User: The target is a bacterial ChlI/MoxR AAA lid domain-containing protein.

Target sequence: MQKRIEESKKCLSRVQCKDEMYEMAAKISIALEVDGHRADISLIKTAMTMAAYENREEVVKEDIVRAAILVFPHRMRRTAFEESVLDEEGIVEIINRM

Starting minibinder sequence: HHMSREEIRERFREFIAELRGILRDLLRGDPSLEEMRETFRELREMARERAREYGIDPDVMQLAVFLVVIKVIAEMASQ

Co-folded model of the target and the binder:
């Protein structure tokens, strides 16, 4: 575990992110409704960390997707079930079947 | 009159399919950032109206819009 973390830090400096992934991050940052300052940069940094943790040297689109989900504010994860038919798992299931 | 749980789920599926169609049409057109911003704003407004109509928590519907946007952008990314 410790050795893998140390190797991930070294790998991070070698992680590449192609223009297509920067473009994808920019589009997603608009959907997040943040003030636009550094939202796409935060997505890229998180995605690069995910790639490095898996010993990959290139960001792929799945890294950007996972990063975006982590950044999204999760207010609804508090008391969502009292009168709601749909919970978070149900929503993800429906959308993934698309 | 109140919709059943199953009716609400069916309306939600229809809404998700509608969002997907709008987003795929938008992204095929190589939109500017401003065009994307305007369309996303319109989708969030639609989600607020549908939340009221279906009796669904507005925050749940906003999450749904966000997830569909991410999914469609990822699907249409070059790779």
């Amino acid at each position: 575990m410790q050795k893998r973390i140390e190797e991930s830090k070294k790998c991070l400096s070698r992680v590449q992110c192609k223009d297509e992934m920067y473009e994808m991050a920019a589009k997603i940052s608009i959907a997040l409704e943040v003030d636009g300052h550094r939202a796409d940069i935060s997505l890229i940094k998180t995605a690069m960390t995910m790639a490095a943790y898996e010993n990959r040297e290139e960001v792929v689109k799945e890294d950007i997707v996972r990063a975006a989900i982590l950044v999204f504010p999760h207010r609804m994860r508090r008391t969502a079930f009292e009168e709601s038919v749909l919970d978070e798992e149900g929503i993800v299931e429906i959308i993934n079947r698309m | 009159h109140h919709m059943s749980r199953e009716e609400i789920r069916e309306r939600f599926r229809e809404f998700i399919a509608e969002l997907r169609g709008i987003l795929r049409d938008l992204l095929r057109g190589d939109p500017s950032l401003e065009e994307m911003r305007e369309t996303f704003r319109e989708l969030r407004e639609m989600a607020r109206e549908r939340a009221r109509e279906y009796g669904i928590d507005p925050d749940v519907m906003q999450l749904a819009v966000f997830l569909v946007v991410i999914k469609v952008i990822a699907e249409m990314a070059s790779q």

Expert: All the structures and binding outcomes discussed here are computed, not measured.

User: Tag the binder variant L33I+V69A as better, worse or a tie.

Expert: A predicted tie, so the starting design remains the current lead. In helix 2, I33 packs against target I30 just as leucine does. In helix 3, the smaller A69 nearly loses contact with target A31, apparently at little cost.

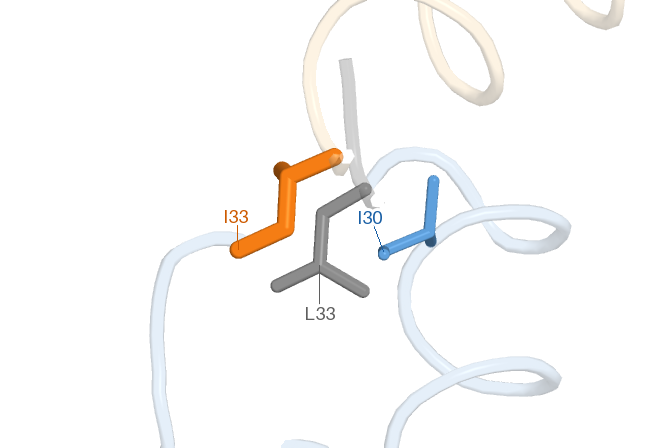
Binder mutation L33I beside target I30, with the old side chain gray, the new one orange and target residues blue. The close-ups each come from a single predicted structure, whose polar contacts are dashed; the text counts only contacts that most of the models share.

User: My colleague thinks F12L+D30E binds more poorly than the current lead. Is that true?

Expert: No, predicted binding is comparable, and the lead stands. In helix 1, F12 lies against target L86, I91 and I94, whereas L12 meets I95 in a shifted pose. Binder R9, R13 and I16 pick up target V92, E89 and E88, while contacts with target V85 and M98 go, perhaps an even trade. Loop position 30 has no lasting target contact with either side chain.

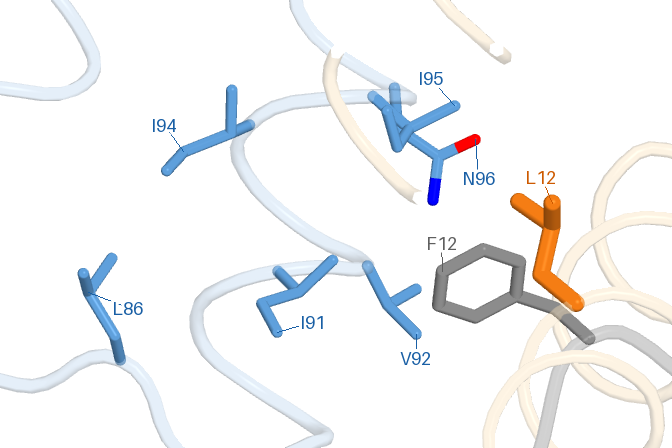
F12L with target L86, I91, I94 and I95.

User: Which way does binding move with F66D+K71A?

Expert: Sharply downward in the prediction, with no reliable pose. Both mutations are in helix 3, where the lead's F66 packs against target L32, A68 and F72, and its K71 against I95 and N96. Putting a charge in that nonpolar patch could be costly, as could shortening the lysine.

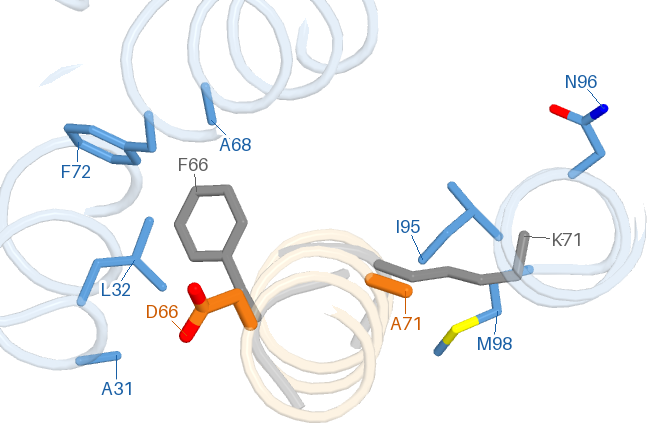
F66D+K71A with target L32, A68, F72, I95 and N96.

User: Would F66M+I73T be worth keeping?

Expert: No, predicted binding falls steeply, and the binder cannot be placed with confidence. Methionine replaces the ring beside target F72, while threonine puts a smaller, polar group where helix 3's I73 meets target K27 and I28. Either may weaken the packing.

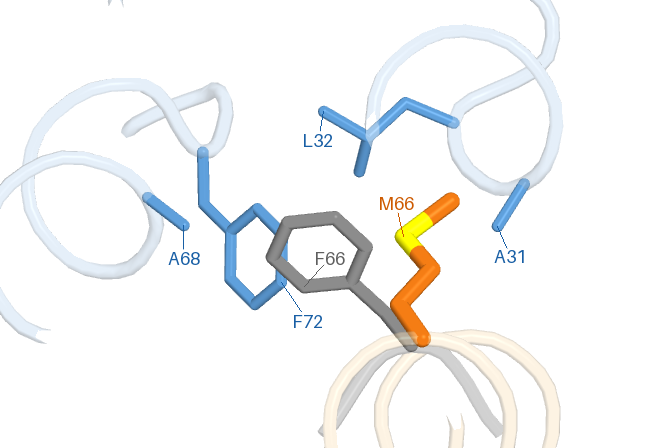
F66M with target L32, A68 and F72.

User: Does F12L+L63M tend to improve or spoil binding?

Expert: It is predicted to improve it, and becomes the current lead. L12 now rests on target V92 and I95, and the pose shifts as it does with F12L+D30E, including a salt bridge from binder R13 to target E89. In helix 3, M63 keeps leucine's partners, target F72 and M76. Since the earlier variant only ties, flexible methionine may suit the shifted pose better, though D30E also distinguishes the two.

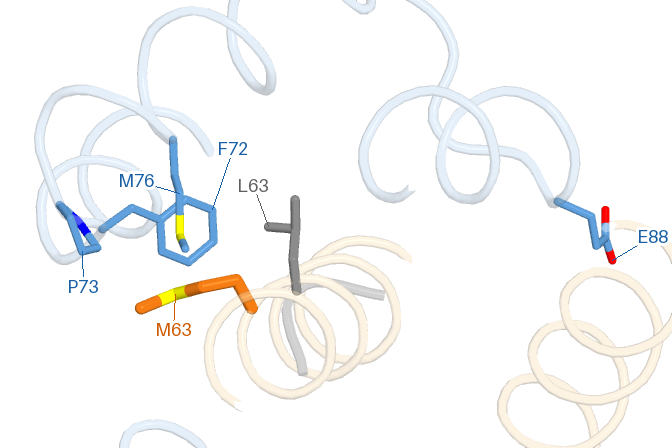
L63M with target F72, P73 and M76.

User: Better, worse or a tie for R13H+M36Y?

Expert: Worse, by prediction. In helix 1, H13 touches target E89 and V92 but loses the salt bridge. In helix 2, Y36 keeps methionine's contacts with target K27 and I30 and adds a hydrogen bond to the K27 backbone. That may not repay the lost charge pair, especially as binder F40 also leaves target I30 and binder L67 leaves I94.

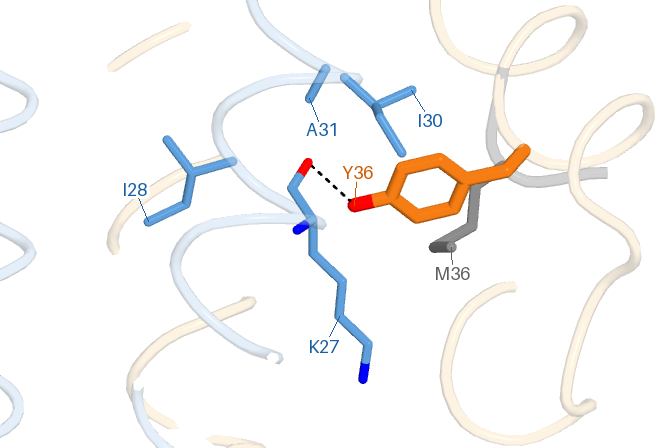
M36Y with target K27 and I30.

User: Is my colleague right that M63L+A74Q binds more poorly than the current lead?

Expert: Yes, far more poorly in the prediction, which gives no dependable pose. Leucine at 63, beside target F72 and M76, is tolerated in the starting design, so suspicion falls more on A74Q. In helix 3, the lead's A74 sits against target M24 with a backbone hydrogen bond to K61, and glutamine may not fit there.

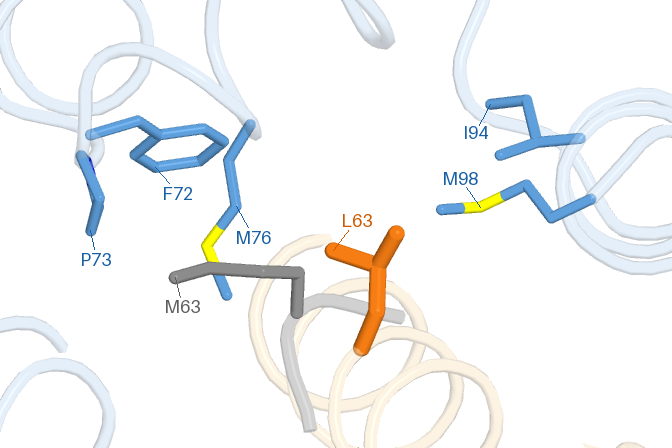
M63L with target F72, P73 and M76.

User: What direction does binding take with L27I+R44L?

Expert: Downward, as modelled. Position 27 in helix 1 only grazes target K27 either way. In helix 2, R44L trades a salt bridge with target E33 for packing on V34. Binder R41 also reaches target V34, and binder Q62 hydrogen-bonds to target D35, but these gains may not cover the loss of a charged partner for E33.

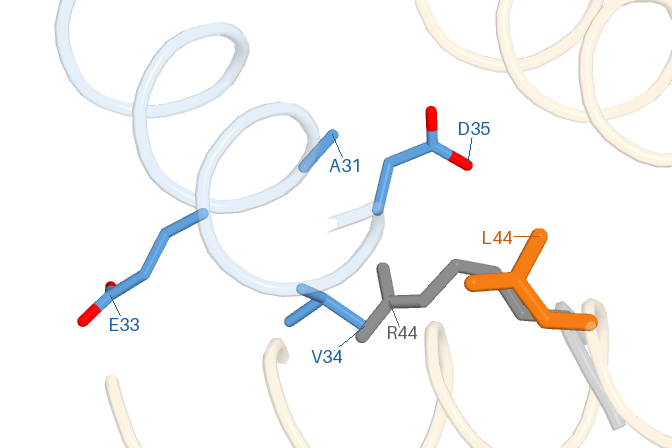
R44L with target E33 and V34.

User: If F40L+K71R were adopted, would it be worth keeping?

Expert: No, expected binding declines greatly. F40 in helix 2 spans target I30 and A31, while the smaller leucine reaches only A31. R71 touches target L86, as K71 does in this lead. The salt bridge from binder R20 to target E88 also goes, along with packing on target I91 and I95, suggesting a broader loosening that either mutation could cause.

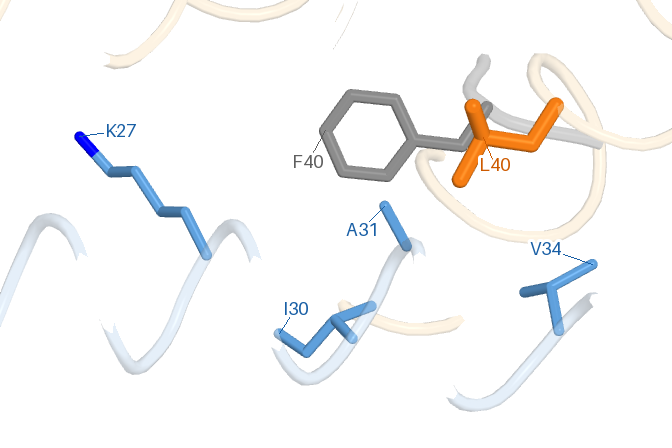
F40L with target I30 and A31.

User: Does I73V+A74L improve binding or spoil it?

Expert: It is predicted to spoil it badly, leaving no trustworthy pose. Valine trims the side chain that lies against target M24, K27 and I28, while leucine adds bulk next door, near target M24 and K61. This end of helix 3 may need a close match in shape.

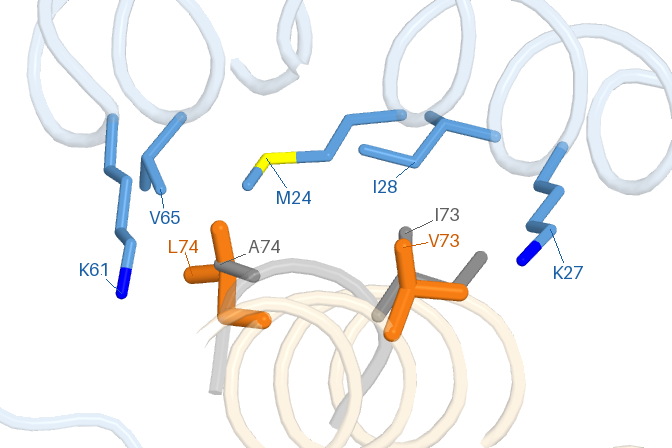
I73V+A74L with target M24, K27, I28 and K61.

User: How would you tag R20N+F66Y: better, worse or a tie?

Expert: A computed tie, leaving the lead unchanged. In helix 1, N20 gives up the salt bridge and only brushes target E88. Y66 keeps an aromatic ring against target F72 and exchanges A31 for L32. The bridge may be dispensable, or tyrosine may offset its loss.

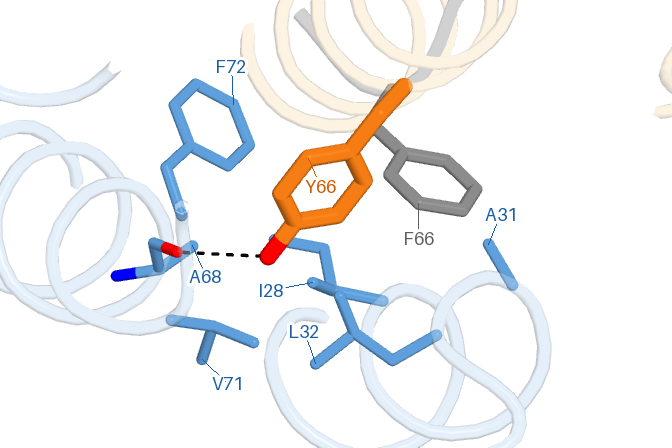
F66Y with target A31, L32 and F72.

User: My colleague expects R13Y+I16Q to bind more poorly than the current lead. Do you agree?

Expert: Yes, the prediction sides with your colleague. Y13 loses the salt bridge to target E89 and finds no stable partner. I16 packs against target E88, I91 and V92, whereas polar Q16 merely skims I94. Helix 1 thus loses both a charge pair and nonpolar packing, and either could explain the decline.

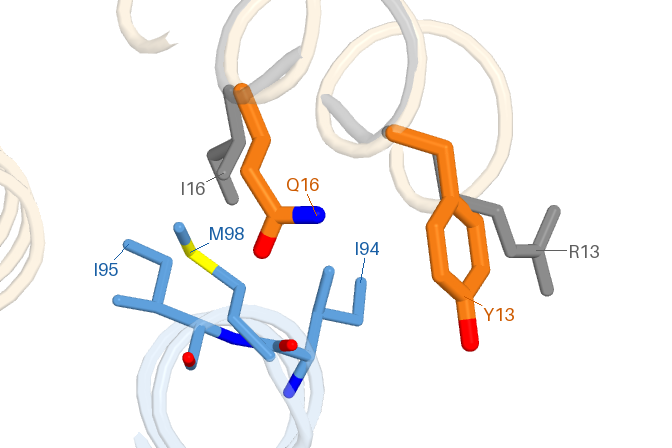
I16Q+R13Y, with the old binder laid onto the new pose, near target I94, I95 and M98.

User: For R37M+I70Y, which way does binding go?

Expert: Steeply downward in the prediction, and the pose is unresolved. In helix 3, the lead's I70 nestles among target I28, V65 and A68, where a large tyrosine plausibly clashes. R37M also removes a charge from helix 2 beside target I30, so the blame cannot be assigned.

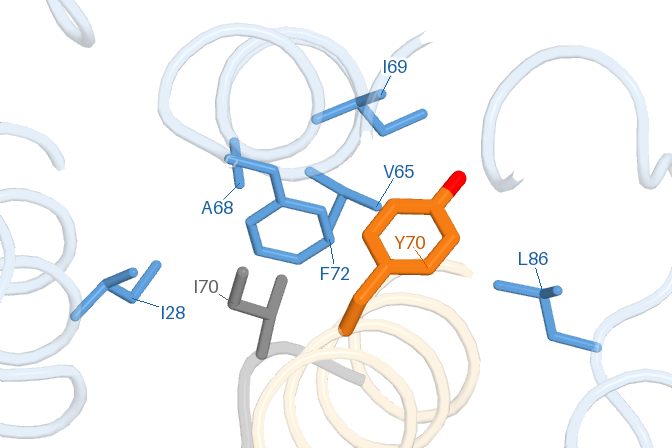
I70Y with target I28, V65 and A68.

User: Would L12W+I73M be worth adopting?

Expert: No, modelled binding is far weaker, with no convincing pose. Tryptophan may crowd leucine's place against target V92 and I95. Methionine stays nonpolar but lacks isoleucine's branched shape against target M24, K27 and I28. Each variant changing I73 fares very poorly, though always with a second mutation.

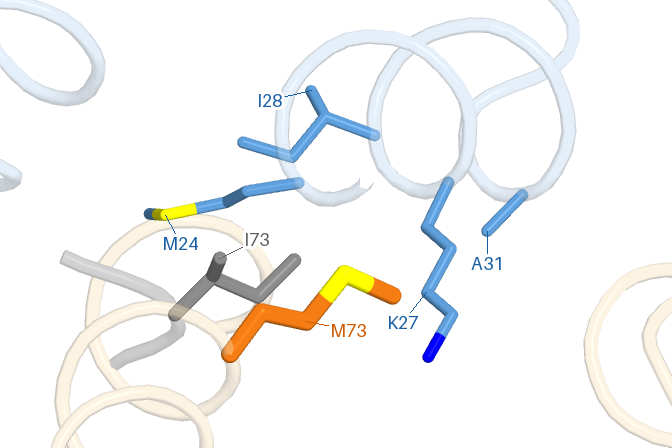
I73M with target M24, K27 and I28.

User: Does L12I+A77I tend to help or spoil binding?

Expert: Neither, according to the prediction, so the lead stays. I12 preserves the contacts with target V92 and I95. Near the end of helix 3, A77I exchanges a backbone hydrogen bond to target K61 for packing against E20, E23 and M24. There seems to be room for bulk here, without a clear net benefit.

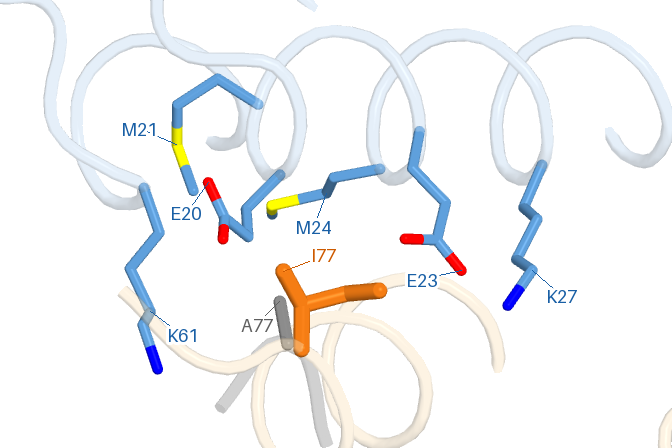
A77I with target E20, E23, M24 and K61.

User: Tag L12M+M36I as better, worse or a tie.

Expert: Predicted to be much worse. M12 leaves target V92 and I95 and scarcely reaches I91, while I36 keeps target K27 but swaps I30 for A31. The pose shifts, and binder R9, R13 and I16 lose target V92, E89 and E88. New contacts with target I94 and I95 apparently cannot replace that helix 1 arrangement.

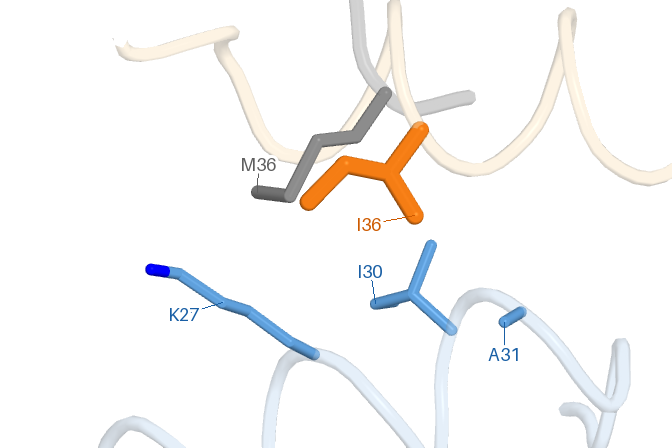
M36I with target K27, I30 and A31.

User: Does A17G+M63I bind more poorly than the current lead, as my colleague thinks?

Expert: Yes, it is predicted to. The contacts do not explain why: position 17 still just grazes target E88, and I63 still meets target F72 and M76. Glycine could destabilize helix 1, or the stiffer isoleucine could fit less well than methionine.

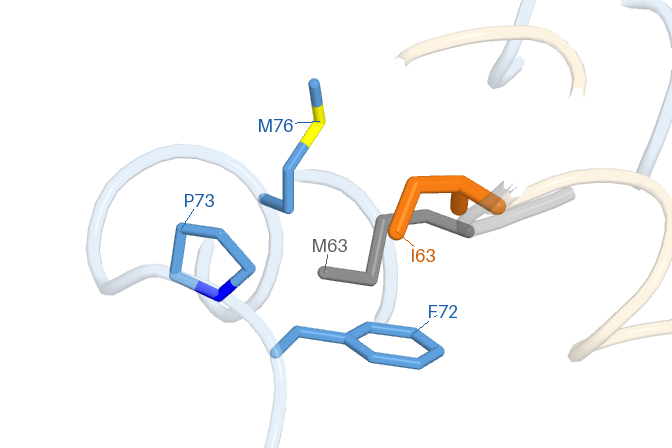
M63I with target F72, P73 and M76.

User: What direction does binding take with A64G+F66T?

Expert: Upward in the prediction, making this the current lead. In helix 3, A64 packs on target I95, while G64 only brushes I91 and I95. T66 gives up target A31, keeps F72 and hydrogen-bonds to D35. Helix 2 readjusts too: binder R37 takes over from R44 in pairing with target E33, and binder F40 and R41 gain target V34. The smaller side chains may let the binder settle differently, but neither mutation is tested alone.

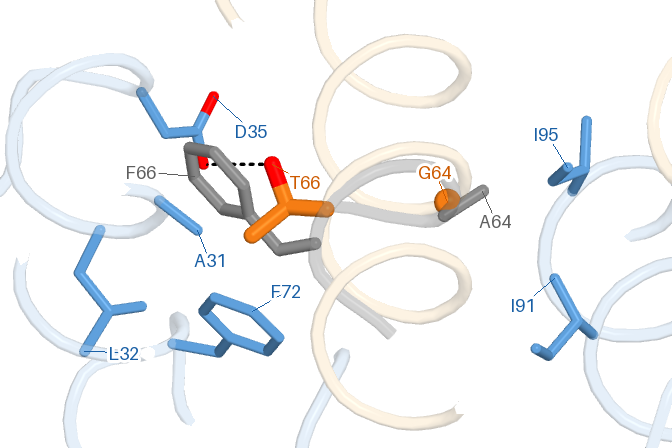
F66T+A64G with target D35, F72, I91 and I95.

User: Which design is best overall, and what does this target want from a binder?

Expert: The best carries F12L+L63M+A64G+F66T. It is predicted to bind far better than the start, with a confidently modelled interface.

Final sequence: HHMSREEIRERLREFIAELRGILRDLLRGDPSLEEMRETFRELREMARERAREYGIDPDVMQMGVTLVVIKVIAEMASQ

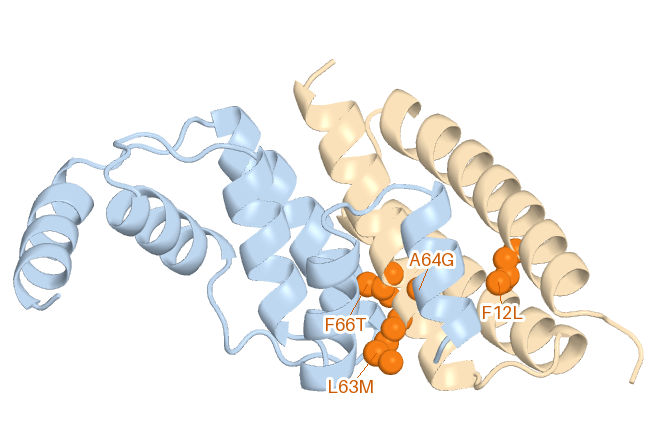
The whole final complex, with the target pale blue, the binder pale orange and side chains that differ from the start as orange spheres.

The predictions favor closely fitted nonpolar side chains along binder helix 3: M63 against target P73 and M76, L67 against F72, L86 and I91, I70 against I28, V65 and F72, and I73 with a small A74 against the M24 region. They also favor keeping K71 beside target L86. Position 66 need not be aromatic, since threonine, paired with G64, reaches target D35 while still touching F72.

On helix 1, they favor leucine or isoleucine at 12 against target V92 and I95, and I16 against E88 and I91. On helix 2, they favor keeping M36 by target K27 and F40 across I30, A31 and V34. Arginines complement the surrounding acidic residues, with binder R9, R13 and R37 pairing with target E93, E89 and E33.

The predictions argue against extra bulk at binder positions 70 and 74, replacing I73, K71 or R13, shrinking F40, tryptophan or methionine at 12, and aspartate or methionine at 66. Because every variant pairs mutations, these preferences for individual positions remain inferences.